The binder covers a patch of 8-oxo-dGTP diphosphatase from Bacillaceae built around a loop rich in aromatic residues and glycine. Beside this loop lie a helical glutamate and phenylalanine, and several charged side chains border the patch.

Target sequence: MKGEAPVELWDIHDQKRRKTGQTVERGRPMAAGEYHIVVHVWIKNSRGEVFVTKRAPEKHFGGYWEGTGGSVTAGEDSYTGALREVKEEIGIDLQDASGSLEKSVCRAEFQDFMDVWVFQHDFKEEAVVLQQGEVREGRWVTRQELEAMVGENRLVPTLSYVQELF

Starting antibody Fv: VH: EVQLQESGPSLVKPSQTLSLTCSVTGDSIKNQHASWIRKFPGNKLEYMGYINYDDETYYHPSLKSRISITRDTSKNQYYLQLNSVTTEDTATYYCARGSLEYWGQGTSVTVSS VL: DIVLTQSPATLSVTPGDSVSLSCRASQSVSAYLHWYQQKSHESPRLLIKYASQLVSGIPSRFSGSGSGTDFTLSINSVETEDFGMYFCQQDKSFPQTFGGGTKLEIK

Binder residues carry H: or L: for the heavy or light chain, and target residues have no prefix. Numbering is sequential along each chain. Every gain, loss and unchanged result below was computed rather than measured, as were the structures.

## Trial 1: H:Tyr53 and L:Phe94

H:Tyr53→Asn in CDR-H2 and L:Phe94→Tyr in CDR-L3 together ranked better than the starting design. The start could not be placed reliably on the target, so there were no old contacts to compare. In the new model, L:Tyr94 lay against Glu58 and Lys59, while H:Asn53 only grazed Gly63 and Arg154. Neither replacement could be credited alone, and both entered the parent, the best design so far.

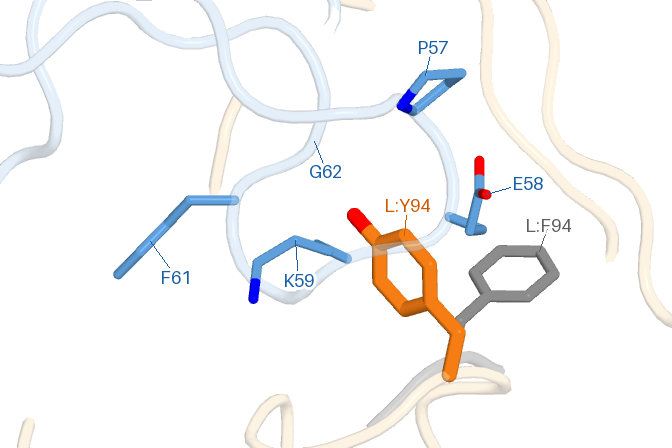
L:Phe94→Tyr near Glu58 and Lys59, with the old side chain gray, the new one orange and target residues blue. Each close-up shows one of several predicted models, with close polar atoms joined by dashes; the text counts only contacts that most of the models share.

## Trial 2: H:Ser99

H:Ser99→Leu in CDR-H3 was predicted to improve binding and was kept. Serine had scarcely reached Phe61, Tyr64 and Pro157, whereas leucine packed against all three. These rings form a hydrophobic surface, which a larger nonpolar side chain probably covered better. Elsewhere, H:Tyr58 gained contact with Glu58, while H:Glu56 lost its packing against Arg136, as did L:Tyr50 against Thr158.

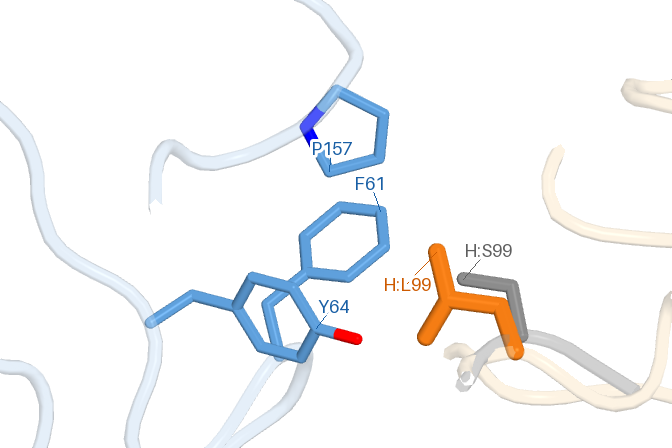
H:Ser99→Leu with Phe61, Tyr64 and Pro157.

## Trial 3: H:Tyr50

With H:Tyr50→Leu in CDR-H2, computed binding went down sharply, and the parent stood. Tyrosine had hydrogen-bonded to the backbone of Pro57 and Gly62. Leucine has no hydroxyl and found no lasting contact, and H:Asn31 also stopped packing against Glu152. The contacts could not show whether the penalty came from removing tyrosine or from accommodating leucine.

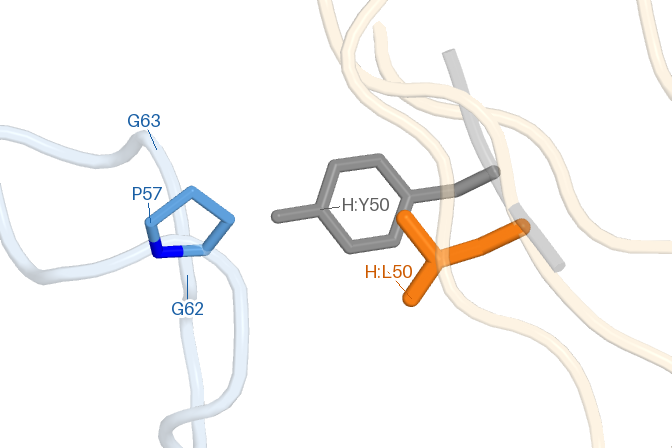
H:Tyr50→Leu beside Pro57, Gly62 and Gly63.

## Trial 4: H:Asn53 and L:Gln53

Combining H:Asn53→Tyr with L:Gln53→His in CDR-L2 left the ranking about the same. H:Tyr53 kept the packing against Arg154 and added a hydrogen bond to Trp65, but L:His53 only brushed Glu109, to which glutamine had been hydrogen-bonded. A gain and a loss may have cancelled, or both may have mattered little. The pair was not adopted.

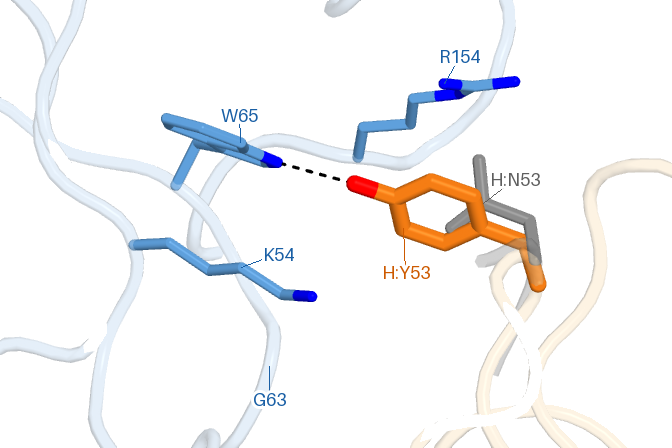
H:Asn53→Tyr with Lys54, Gly63, Trp65 and Arg154.

## Trial 5: L:Gln53

L:Gln53→Lys made no appreciable difference to computed binding, so glutamine stayed. The hydrogen bond to Glu109 became a salt bridge. Pairing charges requires both to shed some water, and that cost may have offset the added attraction.

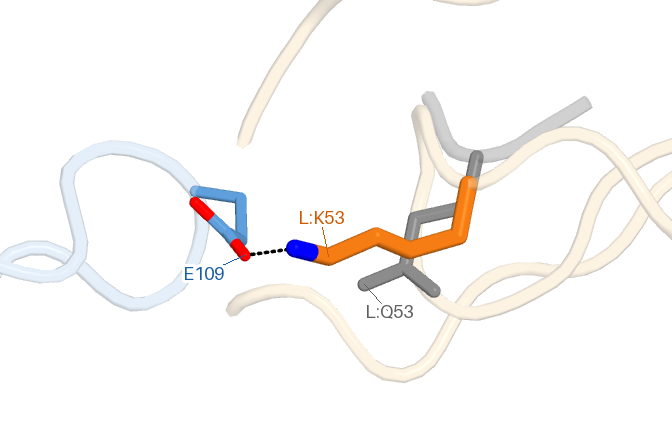
L:Gln53→Lys next to Glu109.

## Trial 6: H:Asn31

H:Asn31→His in CDR-H1 ranked about level with the parent and was set aside. Histidine still rested against the helical Glu152 but lacked asparagine's hydrogen bond to it. That bond may have been worth little, although new packing between L:Tyr94 and His60 could have compensated.

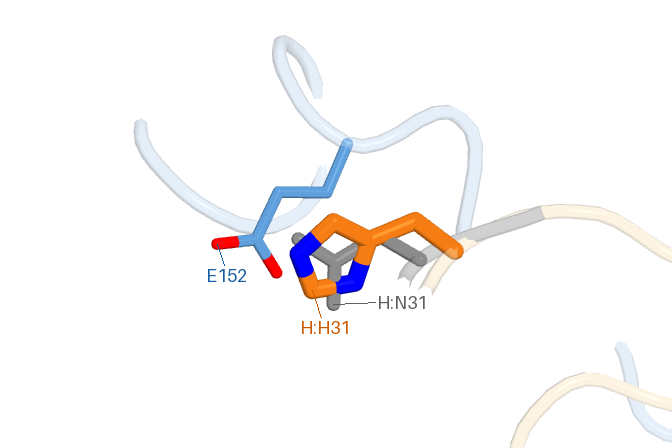
H:Asn31→His next to Glu152.

## Trial 7: L:Ala31

L:Ala31→Pro in CDR-L1 was predicted to impair binding and was dropped. Proline packed against Glu109 and Phe110 just as alanine had, and the losses appeared elsewhere. In the framework, L:Ser67 lost its hydrogen bond to the Glu109 backbone and L:Thr69 came off Pro29, while in CDR-H2, H:Tyr58 left Glu58. Proline restricts the backbone, so it may have shifted how the Fv sat on the target.

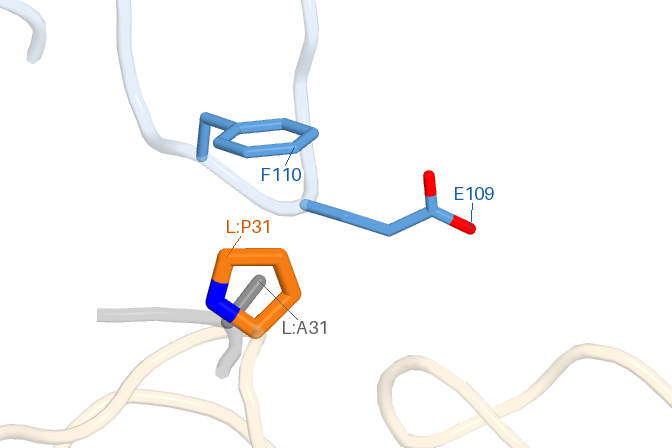
L:Ala31→Pro with Glu109 and Phe110.

## Trial 8: L:Tyr32

The design carrying L:Tyr32→Met in CDR-L1 ranked far worse, leaving the parent in place. Tyrosine had spanned His60 and Phe61 in the loop and Phe110 in the neighbouring helix, whereas methionine held only His60. A thin, flexible side chain apparently could not substitute for a broad ring within this aromatic cluster.

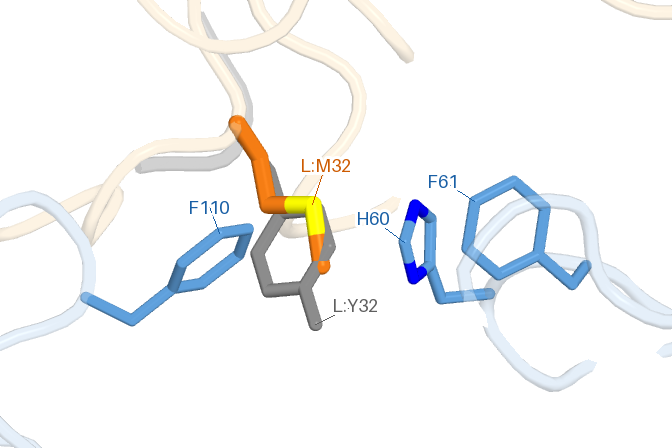
L:Tyr32→Met among His60, Phe61 and Phe110.

## Trial 9: L:Tyr94

Computed binding held roughly steady with L:Tyr94→Ile, which was not retained. In the parent, tyrosine lay against Glu58, while isoleucine contacted Lys59 and His60 as well. The position did not seem to need a ring, and touching more of the loop brought no clear benefit.

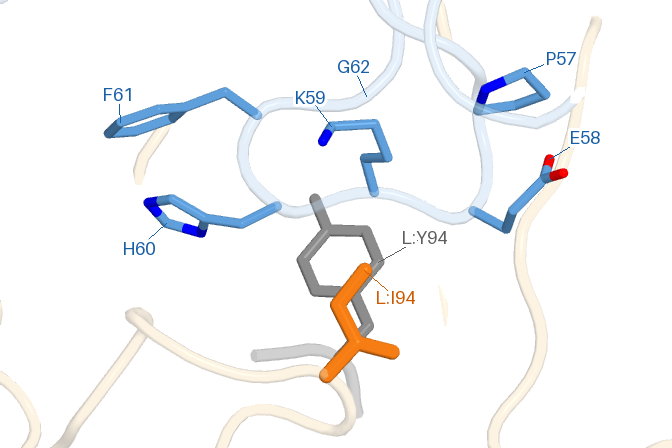
L:Tyr94→Ile along the loop from Pro57 to Gly62.

## Trial 10: L:Tyr94

With L:Tyr94→Met, computed binding went up, and this design became the parent. The local contacts did not explain the result, since methionine only skimmed Glu58, Lys59 and His60 where tyrosine had packed against Glu58. A new hydrogen bond from L:Ser30 to the Phe110 backbone suggested a possible indirect benefit through the seating of the light chain.

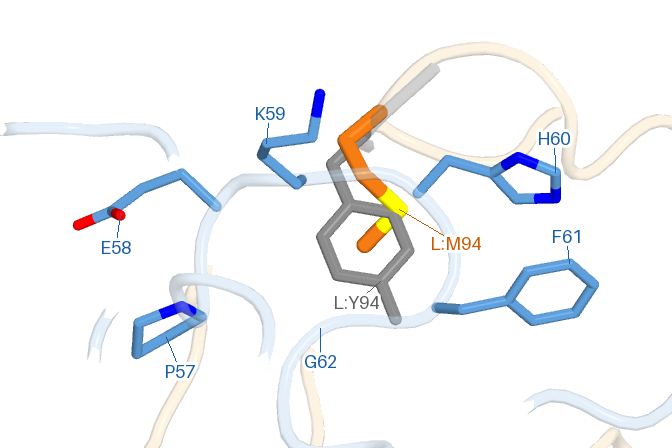
L:Tyr94→Met near Glu58, Lys59 and His60.

## Trial 11: H:His33 and H:Leu99

H:His33→Ser in CDR-H1, together with H:Leu99→Arg, ranked worse, and both were discarded. Histidine had packed against Gly63 and Tyr64, but serine hardly reached Tyr64. Arginine kept leucine's contact with Tyr64 while losing Phe61 and Pro157, and H:Asp54 ended up near the like-charged Glu137. Poorer coverage of the hydrophobic surface was a plausible cause, though the blame could not be assigned to either replacement.

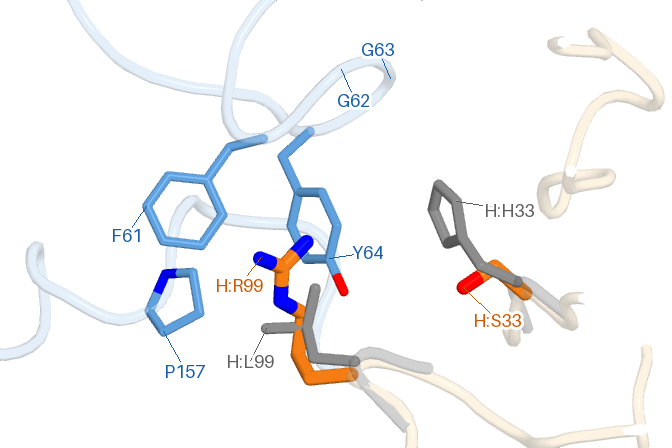
H:His33→Ser and H:Leu99→Arg with Phe61, Gly63, Tyr64 and Pro157.

## Trial 12: H:Tyr58

H:Tyr58→Val in CDR-H2 was predicted to leave binding much as it was, and tyrosine stayed. Valine preserved the contact with Glu58 and also met Pro57, while H:Tyr50 lost its own packing against that proline. A smaller nonpolar side chain seemed sufficient here.

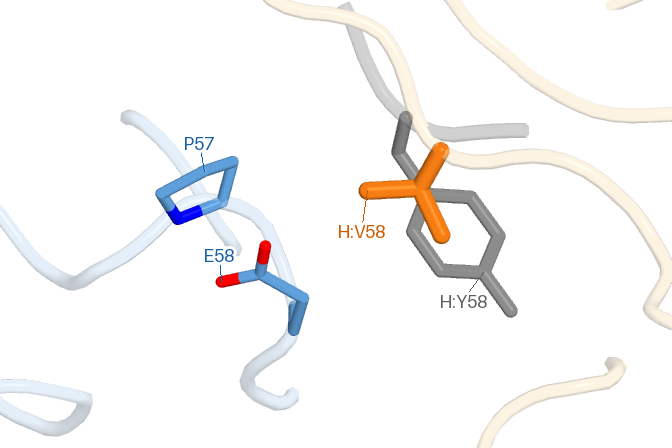
H:Tyr58→Val beside Pro57 and Glu58.

## Trial 13: L:Asp91

L:Asp91→Phe in CDR-L3 ranked about the same and was not carried forward. A hydrogen bond from this residue's backbone to His60 gave way to packing against Phe61. Despite the large change in chemistry, the exchange appeared roughly even.

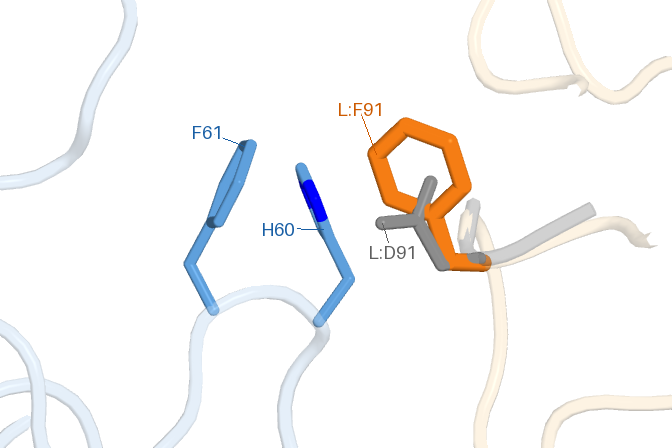
L:Asp91→Phe with His60 and Phe61.

## Trial 14: H:His33

After H:His33→Gln, computed binding was essentially unchanged, so the parent remained. Glutamine still packed against Tyr64 but no longer against Gly63. H:Asn31 and H:Gln32 gained hydrogen bonds to Glu152, while H:Asp54 again approached Glu137. Reaching Tyr64 may have mattered more than having a ring, and that approach of like charges evidently did not always lower the ranking.

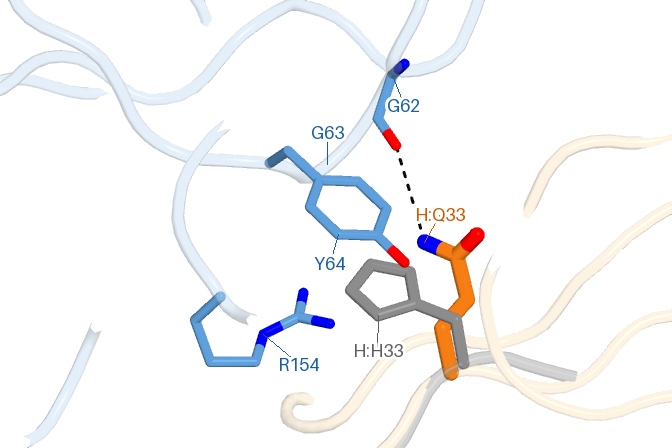
H:His33→Gln with Gly62, Gly63, Tyr64 and Arg154.

## Trial 15: H:Asn53 and L:Lys92

H:Asn53→Tyr, paired with L:Lys92→Leu in CDR-L3, was predicted to improve binding, and both joined the parent. Asparagine had only grazed Arg154, whereas tyrosine packed against it and hydrogen-bonded to Trp65. Leucine settled against the His60 ring, which lysine had scarcely met. H:Asn52 also gained a hydrogen bond to the Gly63 backbone. The neutral result in trial 4 might point to leucine as the cause, but that trial had a different parent and another accompanying replacement, so neither effect was isolated.

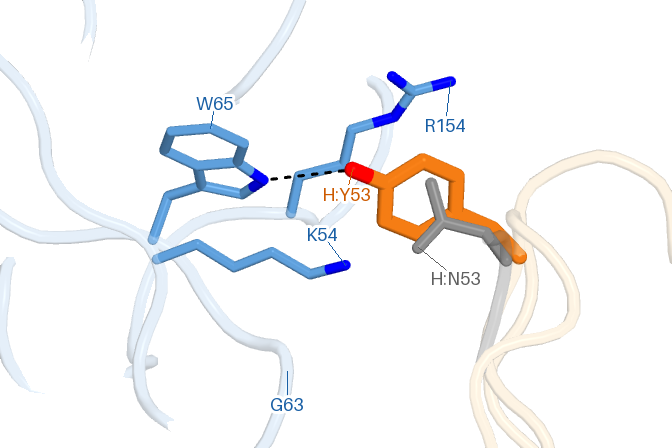
H:Asn53→Tyr near Gly63, Trp65 and Arg154.

## Trial 16: H:Tyr50

H:Tyr50→Thr ranked about even with the parent and was not adopted. Threonine made no persistent target contact, giving up tyrosine's hydrogen bonds to the Pro57 and Gly62 backbone, and the bond from H:Asn52 to Gly63 also disappeared. Losing tyrosine's bonds was therefore unlikely to be the whole explanation for trial 3. Leucine's shape or the different parent may have mattered, but the contacts did not settle it.

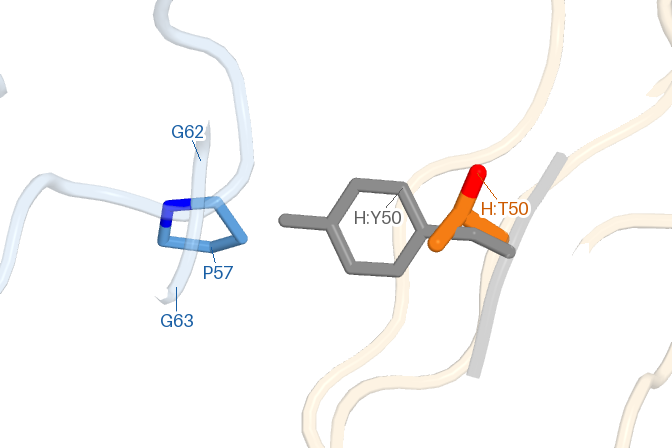
H:Tyr50→Thr beside Pro57, Gly62 and Gly63.

## What the predictions favored

The best design came from trial 15 and ranked far better than the start, with a confidently modelled interface. Its net replacements were H:Ser99→Leu, L:Lys92→Leu and L:Phe94→Met, since H:Tyr53 had been restored.

Final Fv: VH: EVQLQESGPSLVKPSQTLSLTCSVTGDSIKNQHASWIRKFPGNKLEYMGYINYDDETYYHPSLKSRISITRDTSKNQYYLQLNSVTTEDTATYYCARGLLEYWGQGTSVTVSS VL: DIVLTQSPATLSVTPGDSVSLSCRASQSVSAYLHWYQQKSHESPRLLIKYASQLVSGIPSRFSGSGSGTDFTLSINSVETEDFGMYFCQQDLSMPQTFGGGTKLEIK

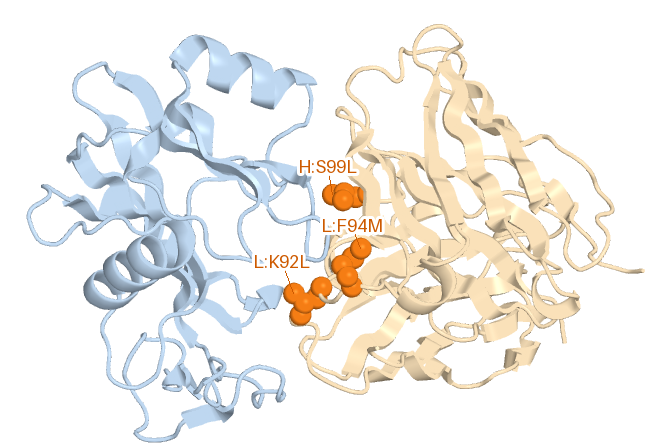
The final complex, with the target pale blue, the binder pale orange and side chains that differ from the start as orange spheres.

The predictions chiefly favored covering the target's aromatic surface, with a nonpolar side chain like H:Leu99 against Phe61, Tyr64 and Pro157, and a ring like L:Tyr32 across His60, Phe61 and Phe110. L:Leu92 against His60 and H:Tyr53 against Trp65 and Arg154 were favored as a pair. L:Met94 outranked tyrosine where isoleucine did not, for unclear reasons.

Around this core, H:Tyr50 and H:Asn52 hydrogen-bonded to the loop backbone. H:Asp54 and H:Glu56 formed salt bridges with Lys54, and H:Glu56 also with Arg136, although neither acid was varied. H:Asn31, H:His33, H:Tyr58, L:Gln53 and L:Asp91 each tolerated a replacement without gain, even one that added a salt bridge.

The predictions argued against proline in place of L:Ala31, methionine in place of L:Tyr32, and shrinking H:His33 while putting a charge at H:Leu99. They also disfavored leucine in place of H:Tyr50, although threonine was tolerated there in a later parent.